# Shaping an antibody Fv against a TriTu family immunity protein

The surface covered by this antibody Fv consists of several strands and their connecting loops, where acidic and basic side chains lie among hydrophobic ones. It belongs to a TriTu family immunity protein from Capnocytophaga. All structures and binding effects described here are computed, and none is measured.

Target sequence: MNTLSMIDVEPFIKEVLEKKIPEENIRSFGEHNQGIVVDFETETHLKRFTVWRDYLRCDYEALCIATDELSVYESEEFDNVEQLIGIFDRFYHNVSPSS

Starting Fv: VH: QVQLKESGPGLVAPSQSLSITCTVSGFSLTDNAVHWVRQPPGKGLEWLGIITRRGNTDYDSALMSRLSISKDNSKSQVFLKMNSLQSTDTAMYYCASKDYFSFHGLDYWGQGTLVTVSA VL: DVLMTQTPLSLPVSLGDQASISCRSSQIPLNKIDELAFEWYLQKPGQSPKLLIYKVSNRFSGVPDRFSGSGSGTDFTLKISGVEAEDLGVYYCFQKIDGTGTFGGGTQLEIK

Backbone model:
């Protein structure tokens, strides 16, 4: 049984997330002291997804472009990479559910 | 560096119109919203309205019949127009914005421009 | 229309004291996102306002950790532990929900 280690899987996580977002929509994709942050946009929202190395936690938030107001602000813990990817997929797709 | 600078008429007669220009540098108006805020002398801050990066506007409900906000993205300018001025419209007028891709509040402010409404 | 009521209007303190400023919104937030649309600003004499706190409790970059924000629903508080001379000025709460922004009336922090 393997314990999740972010330092070992971080390059894989970066590659997976980068492939899920059209390259032209990525505004920045970088590292901070304690993990990864990706800033990207969709047709309707500006989005930030942060993965914390030491806490096995992600934070995600979205700003509605039409109103310039916060529309998503969440924090979730994860136990493995599959859970993290699932959280990202829900975040990526659920900010414009009614169109 | 992000900068905002207001330019206005200084002195305006009652019943006339006010026009103020906010010139921005260091960011694009296609990426950032701009707010207008005023402060009557010796009094508190009053939010006037916003123009979003897509050009959508919202105004303070009490003033909306007299306010118009517009912009020219290519000139990096945001315009505030207020009609039917009264002495109570005397104030320091500010434009303000958020940093690009910011989930913060208003972290950039102009110096303000004083407008006096007096006969 | 939203009304933001700040108390007190004037707050005289000695250096090193704790200060507490309250802000009450007349608008009940519909959800957590609307509740998070709450900020604190400081305006020092002769200056433009500066952002201190956003999303109720998050300090803006460069703001000392003696500043803390809290609150929920309609009631919000800014606390300053160990007031310093550079903290003097007028504090404003701000909320923007559904296209409408509103500042509180302001609280002047001053040395007694």
């Amino acid at each position: 049984m393997n314990t999740l280690s972010m330092i070992d899987v971080e390059p894989f996580i970066k590659e997976v997330l980068e492939k899920k977002i059209p390259e032209e929509n990525i505004r920045s994709f970088g590292e901070h002291n304690q993990g990864i942050v990706v800033d990207f946009e969709t047709e309707t929202h500006l989005k930030r997804f942060t993965v914390w190395r030491d806490y096995l936690r992600c934070d995600y938030e979205a700003l509605c472009i039409a109103t310039d107001e916060l529309s998503v602000y969440e924090s979730e813990e994860f136990d493995n990479v599959e859970q993290l990817i699932g959280i990202f997929d829900r975040f990526y797709h659920n900010v414009s559910p009614s169109s | 560096q992000v900068q905002l600078k207001e330019s206005g008429p200084g002195l305006v007669a009652p019943s006339q119109s006010l026009s103020i220009t906010c010139t921005v540098s260091g960011f694009s108006l296609t990426d950032n919203a701009v707010h207008w805020v005023r402060q009557p002398p010796g009094k508190g801050l009053e939010w006037l309205g916003i123009i979003t990066r897509r050009g959508n506007t919202d105004y303070d409900s009490a003033l909306m019949s007299r306010l118009s906000i517009s912009k020219d993205n290519s000139k990096s300018q945001v315009f505030l127009k207020m009609n039917s001025l009264q002495s109570t419209d005397t104030a320091m007028y500010y434009c303000a914005s958020k940093d690009y891709f910011s989930f913060h509040g208003l972290d950039y402010w102009g110096q303000g421009t004083l407008v006096t409404v007096s006969a | 229309d939203v009304l933001m009521t700040q108390t007190p209007l004037s707050l005289p303190v000695s250096l090193g004291d704790q200060a507490s400023i309250s802000c009450r919104s007349s608008q009940i937030p519909l959800n957590k996102i609307d509740e998070l649309a709450f900020e604190w600003y400081l305006q020092k004499p002769g200056q433009s306002p500066k952002l201190l706190i956003y999303k109720v409790s998050n300090r803006f970059s460069g703001v000392p950790d003696r500043f803390s924000g809290s609150g929920s629903g309609t009631d919000f508080t800014l606390k300053i532990s160990g007031v310093e001379a550079e903290d003097l000025g007028v504090y404003y709460c701000f909320q923007k929900i559904d296209g409408t922004g509103t500042f509180g009336g302001g609280t002047q922090l001053e040395i007694k």

Residues are numbered sequentially along each chain, without an antibody numbering scheme. Each design is compared with the parent sequence, the best one so far.

## 1. Heavy-chain Asp31Lys/Ala33Val/Phe103Leu and light-chain Val56Ala

Heavy-chain Asp31 forms a salt bridge with target Arg27, Ala33 rests on target Asp68, and Phe103 lies against target Lys47, Arg48, Glu61, Ala62 and Leu63. Light-chain Val56 makes no lasting contact.

Predicted affinity falls sharply, and no reliable pose emerges. Charge reversal beside target Arg27 and loss of the aromatic ring are both plausible causes, but they cannot be separated.

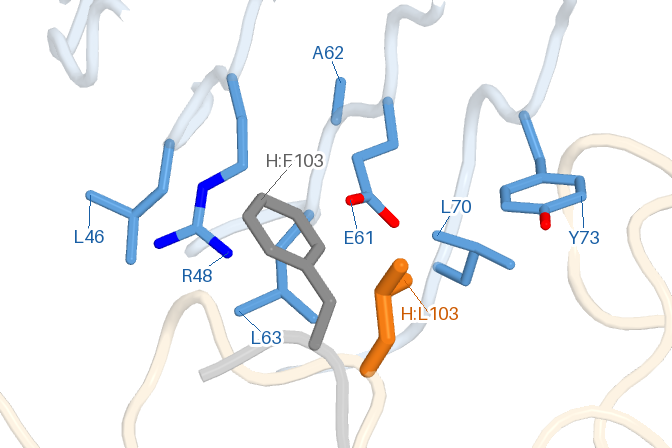
Heavy-chain Phe103Leu overlaid on the parent pose near target Arg48, Glu61 and Leu63, with the old side chain gray, the new one orange and target residues blue. Each close-up shows one of several predicted models, with close polar atoms joined by dashes; the description keeps to bonds found in a majority of the models.

## 2. Heavy-chain Asn56Asp

Asn56, in CDR-H2, hydrogen-bonds to the backbone of target Ala66.

Predicted affinity rises, and this design becomes the parent sequence. Asp56 rests against target Ala66 without that bond, while heavy-chain Ile50 gains packing on target Asp68 and light-chain Lys96 on target Glu69. Closer seating nearby may outweigh the lost bond.

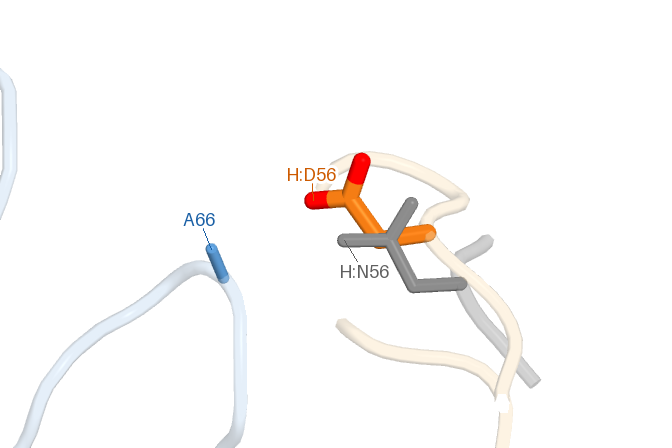
Heavy-chain Asn56Asp beside target Ala66.

## 3. Heavy-chain Thr52Ile

Thr52, also in CDR-H2, sits against Ala66 and Thr67 in a target loop.

The mutation lowers predicted affinity. The Fv adopts a different pose, with Ile52 only grazing target Asp68. A larger, nonpolar side chain probably fits poorly against this loop.

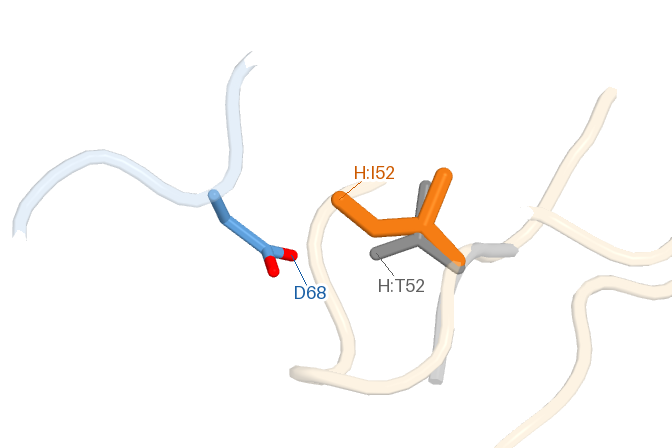
Heavy-chain Thr52Ile near target Asp68, with the parent overlaid on the new pose.

## 4. Heavy-chain Ile50Glu/Ser102Ile

Ile50 leans on target Asp68, whereas Ser102 in CDR-H3 has no regular partner.

A large fall in predicted affinity follows. The pose shifts, and neither new residue holds a contact. Heavy-chain Arg53 trades its salt bridge with target Glu41 for one with Asp68, and heavy-chain Ala33 loses its packing. Repulsion between Glu50 and target Asp68 is a reasonable suspect, although Ile102 may contribute.

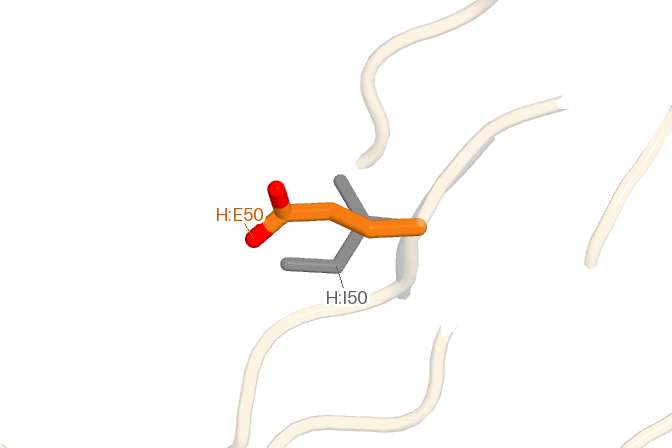
Heavy-chain Ile50Glu, with the parent overlaid on the new pose and no target residue close enough to draw.

## 5. Heavy-chain Phe101Ser

In CDR-H3, Phe101 lies against target Arg27, and its backbone hydrogen-bonds to target Arg48.

With serine here, predicted affinity falls. The backbone bond survives but the packing disappears, suggesting that the ring itself contributes. Aromatic faces are well suited to an arginine's flat, charged end.

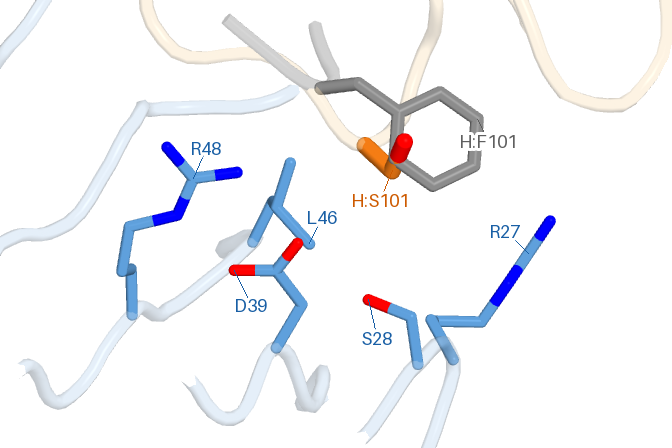
Heavy-chain Phe101Ser among target Arg27, Asp39, Leu46 and Arg48.

## 6. Heavy-chain His35Val/Thr52Val and light-chain Ile97Met/Thr100Ser

Heavy-chain His35 brushes target Asp68, and Thr52 meets target Ala66 and Thr67. Both light-chain residues, in CDR-L3, lightly touch target Glu69.

Predicted affinity falls. The pose changes, and none of the new residues keeps a steady contact. Valine resembles threonine without its hydroxyl, so polarity may matter at heavy-chain position 52, though the other mutations cloud that inference.

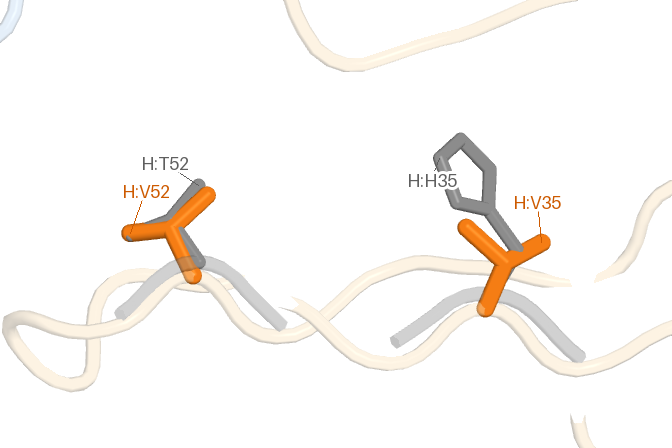
Heavy-chain Thr52Val/His35Val, with the parent overlaid on the new pose and no target residue within drawing range.

## 7. Heavy-chain Thr52Ser and light-chain Ile33Val

Each mutation removes a methyl group. Thr52 contacts target Ala66 and Thr67, while Ile33 in CDR-L1 lies along the target strand from Leu70 to Tyr73.

Together they raise predicted affinity, and both are carried forward. Ser52 still meets target Ala66, and Val33 keeps the same partners. Less bulk may allow a closer fit, but neither mutation can be credited alone.

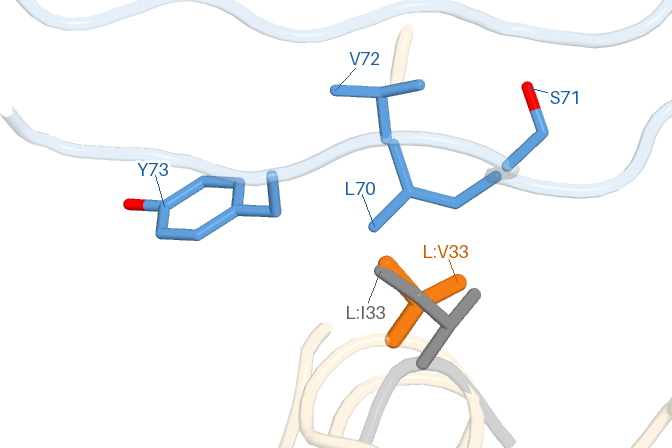
Light-chain Ile33Val along target Leu70, Ser71, Val72 and Tyr73.

## 8. Heavy-chain His35Arg/Ser52Phe

In the current parent sequence, His35 hydrogen-bonds to target Asp68, and Ser52 adjoins target Ala66.

Predicted affinity drops steeply, leaving no dependable pose. Although arginine complements aspartate in charge, both replacements are larger and probably crowd this region.

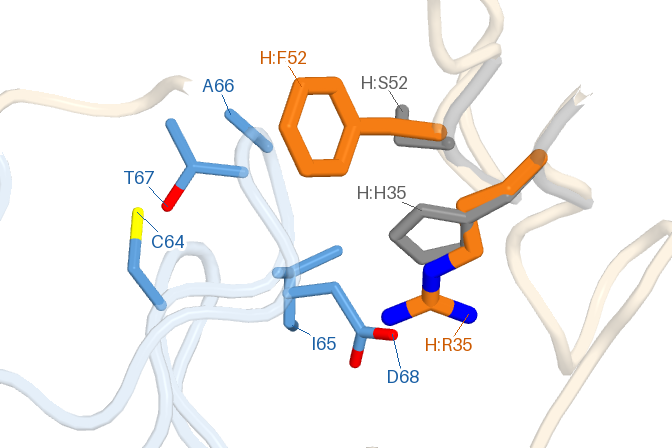
Heavy-chain Ser52Phe/His35Arg overlaid on the parent pose beside target Cys64 through Asp68.

## 9. Heavy-chain Phe103Ala and light-chain Leu36Tyr/Ile97Leu/Gly99Arg

Heavy-chain Phe103 covers the target patch around Arg48 and Leu63. Light-chain Leu36 rests on target Leu70 and Tyr73, Ile97 skims target Glu69, and the Gly99 backbone hydrogen-bonds to that glutamate.

The fall in predicted affinity is large, and the complex cannot be modelled with confidence. Alanine may leave a cavity, while tyrosine and arginine may add bulk where there is little room.

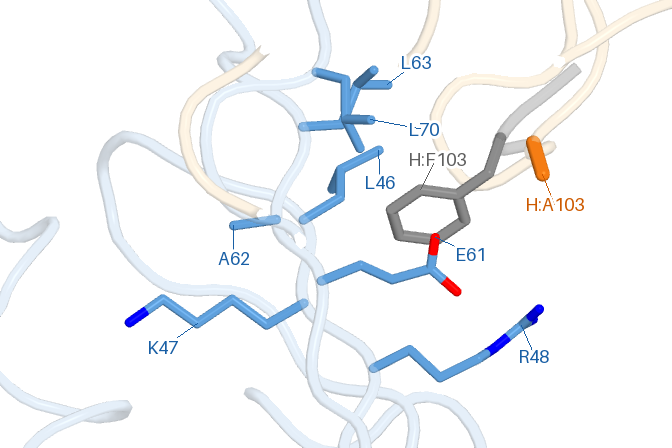
Heavy-chain Phe103Ala overlaid on the parent pose near target Lys47, Arg48, Glu61 and Leu63.

## 10. Light-chain Lys96Arg

Lys96, in CDR-L3, lies against target Glu69, forms a salt bridge with it and hydrogen-bonds to the backbone of target Thr67.

Predicted affinity falls. Arg96 preserves these interactions, but heavy-chain His35 and Arg54 lose hydrogen bonds to target Asp68 and Glu43, respectively, while heavy-chain Ser52 gains one to target Ala66. The cost may lie in this rearrangement of neighbors.

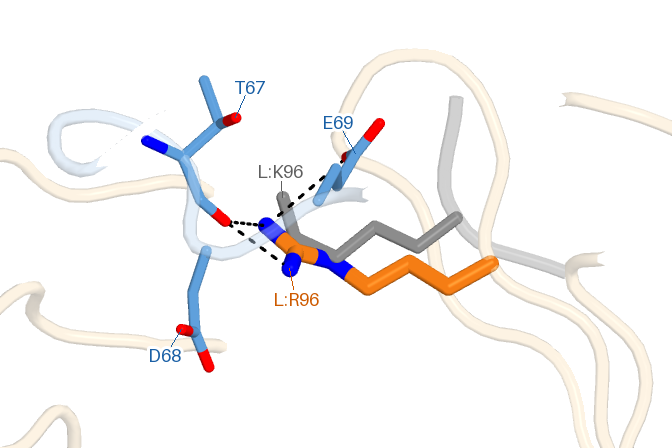
Light-chain Lys96Arg beside target Thr67, Asp68 and Glu69.

## 11. Heavy-chain Arg53Gln/Asp56Trp/Tyr100Lys/Phe103Val

Arg53 pairs with target Glu41 and leans on Ile65, and Asp56 meets target Ala66. Tyr100 lies on target Arg27 and hydrogen-bonds to Glu41, while Phe103 occupies its patch around target Leu63.

This combination greatly reduces predicted affinity and yields no trustworthy pose. Removing a salt bridge and both aromatic side chains probably strips away too much support.

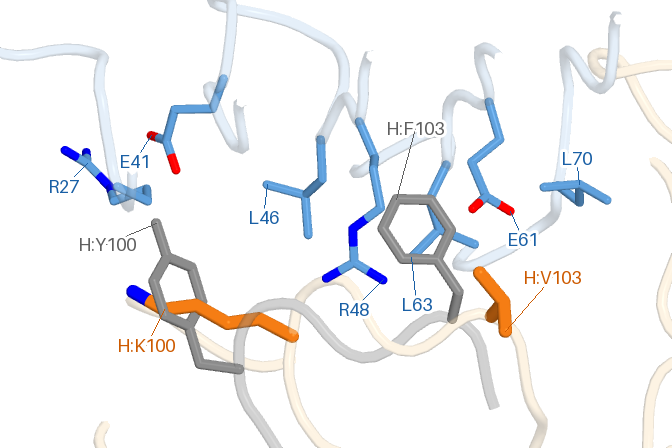
Heavy-chain Phe103Val/Tyr100Lys overlaid on the parent pose near target Arg27, Glu41, Arg48 and Leu63.

## 12. Heavy-chain Ile50Leu/Asp107Asn and light-chain Leu30Thr/Lys96Arg

Heavy-chain Ile50 grazes target Thr67 and Asp68, and light-chain Lys96 engages target Thr67 and Glu69. Heavy-chain Asp107 and light-chain Leu30 have no stable contacts.

Predicted affinity rises, and all four mutations enter the parent sequence. Leu50 also brushes target Ala66, Arg96 adds a hydrogen bond to the target Asp68 backbone, and heavy-chain Phe101 gains packing on target Glu41. Light-chain Asp98 loses both a backbone bond to target Glu69 and its unfavorable closeness to that like charge. Since Lys96Arg alone lowers predicted affinity, its companions apparently either accommodate the arginine or outweigh its cost.

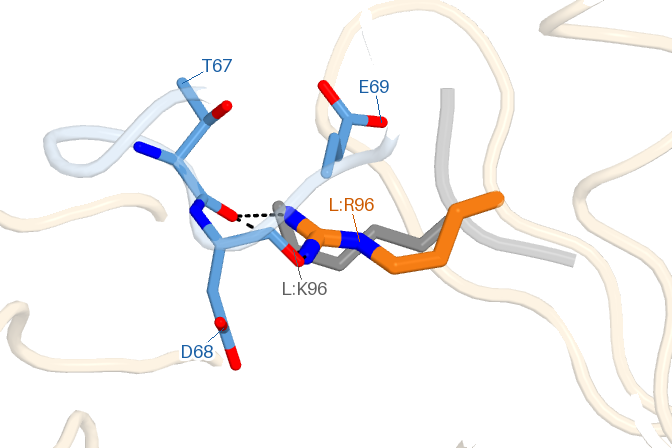
Light-chain Lys96Arg with target Thr67, Asp68 and Glu69.

## 13. Heavy-chain Ala33Thr/Ser52Tyr/Asp58Ser/Phe101Asn

Ala33 rests on target Asp68, Ser52 meets target Ala66, and Asp58 skims target Ala66 and Thr67. Phe101 now spans target Arg27, Asp39, Phe40, Glu41, Leu46 and Lys47.

Predicted affinity falls a long way, with no convincing pose. Bulk at position 52 and ring loss at 101 both echo earlier designs and may act together.

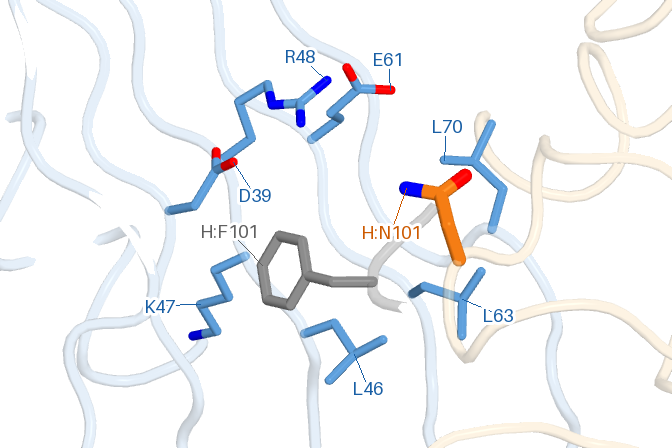
Heavy-chain Phe101Asn overlaid on the parent pose near target Asp39, Leu46, Lys47 and Arg48.

## 14. Heavy-chain Ser52Thr/Asp56Gly/Tyr100Arg/Phe101Leu

Ser52 and Asp56 both contact target Ala66. Tyr100 hydrogen-bonds to target Arg27 and Glu41, and Phe101 covers the adjoining strands.

Again predicted affinity falls sharply, and the pose is uncertain. Threonine is tolerated at position 52 in earlier designs, so suspicion rests more on the lost rings and on placing Arg100 near target Arg27.

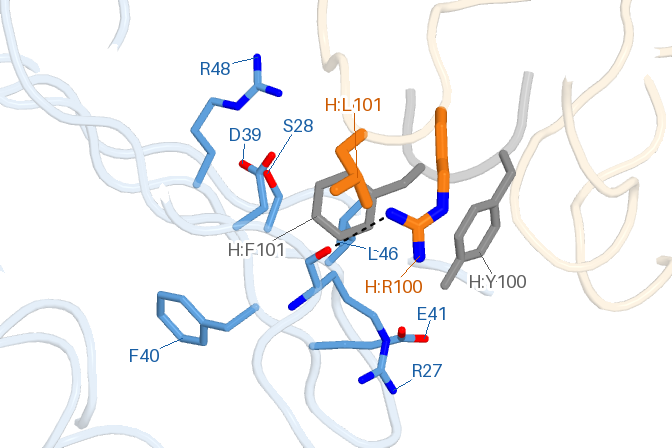
Heavy-chain Phe101Leu/Tyr100Arg near target Arg27, Asp39, Glu41 and Leu46.

## 15. Heavy-chain Ser52Phe/Tyr100Phe/Phe101Trp and light-chain Val33Ile

Heavy-chain Ser52 adjoins target Ala66, while Tyr100 and Phe101 engage the region around target Arg27 and Glu41. Light-chain Val33 follows target Leu70 through Tyr73.

The design loses much of its predicted affinity and has no reliable pose. Positions 100 and 101 stay aromatic, but Phe100 lacks the hydrogen-bonding hydroxyl and Trp101 needs more space. Crowding by Phe52 could also account for the fall.

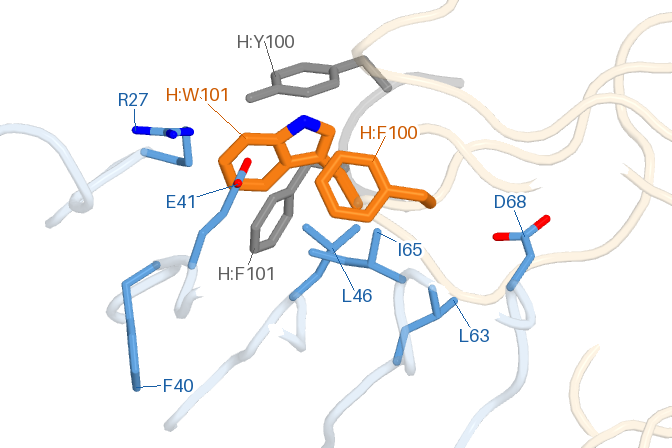
Heavy-chain Phe101Trp/Tyr100Phe overlaid on the parent pose near target Arg27, Phe40, Glu41 and Leu46.

## 16. Light-chain Phe38Leu

Phe38, in CDR-L1, has no persistent contact with the target.

Predicted affinity is essentially unchanged, and the parent sequence is retained. Leu38 likewise makes no steady contact. Light-chain Arg96 loses its bond to the target Asp68 backbone, suggesting that this bond is dispensable.

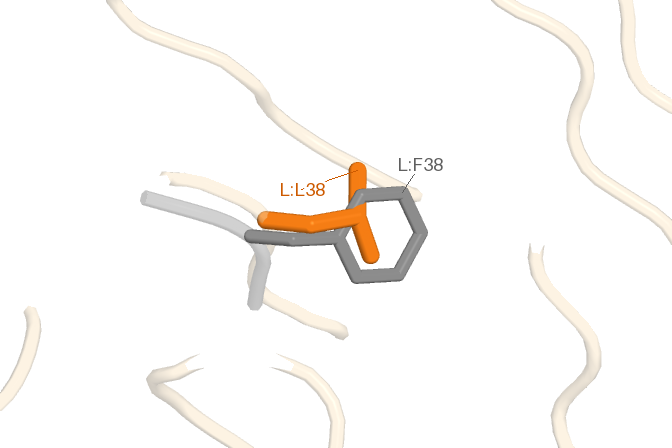
Light-chain Phe38Leu, with no target residue near enough to show.

## What the target wants from a binder

Design 12 is the best overall, with a confidently modelled interface and much higher predicted affinity than the starting Fv. It carries heavy-chain Ile50Leu/Thr52Ser/Asn56Asp/Asp107Asn and light-chain Leu30Thr/Ile33Val/Lys96Arg.

Final Fv: VH: QVQLKESGPGLVAPSQSLSITCTVSGFSLTDNAVHWVRQPPGKGLEWLGLISRRGDTDYDSALMSRLSISKDNSKSQVFLKMNSLQSTDTAMYYCASKDYFSFHGLNYWGQGTLVTVSA VL: DVLMTQTPLSLPVSLGDQASISCRSSQIPTNKVDELAFEWYLQKPGQSPKLLIYKVSNRFSGVPDRFSGSGSGTDFTLKISGVEAEDLGVYYCFQRIDGTGTFGGGTQLEIK

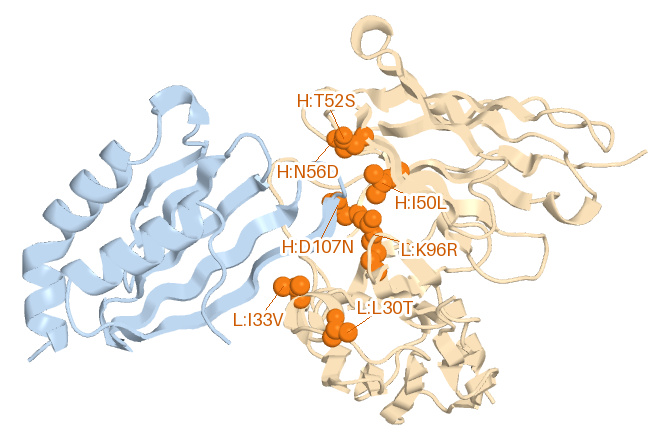
The whole final complex, with the target pale blue, the Fv pale orange and side chains that differ from the start as orange spheres.

The predictions favor aromatic residues in CDR-H3: heavy-chain Tyr100 at target Arg27 and Glu41, Phe101 across the neighboring strands, and Phe103 around target Arg48 and Leu63. Of these, only Phe101 is tested alone. Aliphatic light-chain Val33 and Leu36 cover the target strand bearing Leu70 and Tyr73.

Positive charges meet the target's acids in the favored model. Heavy-chain Arg53 and Lys98 pair with target Glu41 and Asp68, respectively, and light-chain Lys55 and Arg96 with target Glu61 and Glu69. Heavy-chain His35 adds a hydrogen bond to target Asp68. Beside target Ala66, the predictions prefer a small polar residue at heavy-chain position 52 and aspartate over asparagine at 56.

They disfavor large or nonpolar side chains at heavy-chain position 52 and loss of the CDR-H3 rings. More tentatively, they argue against an added acid near target Asp68 or a positive charge facing target Arg27.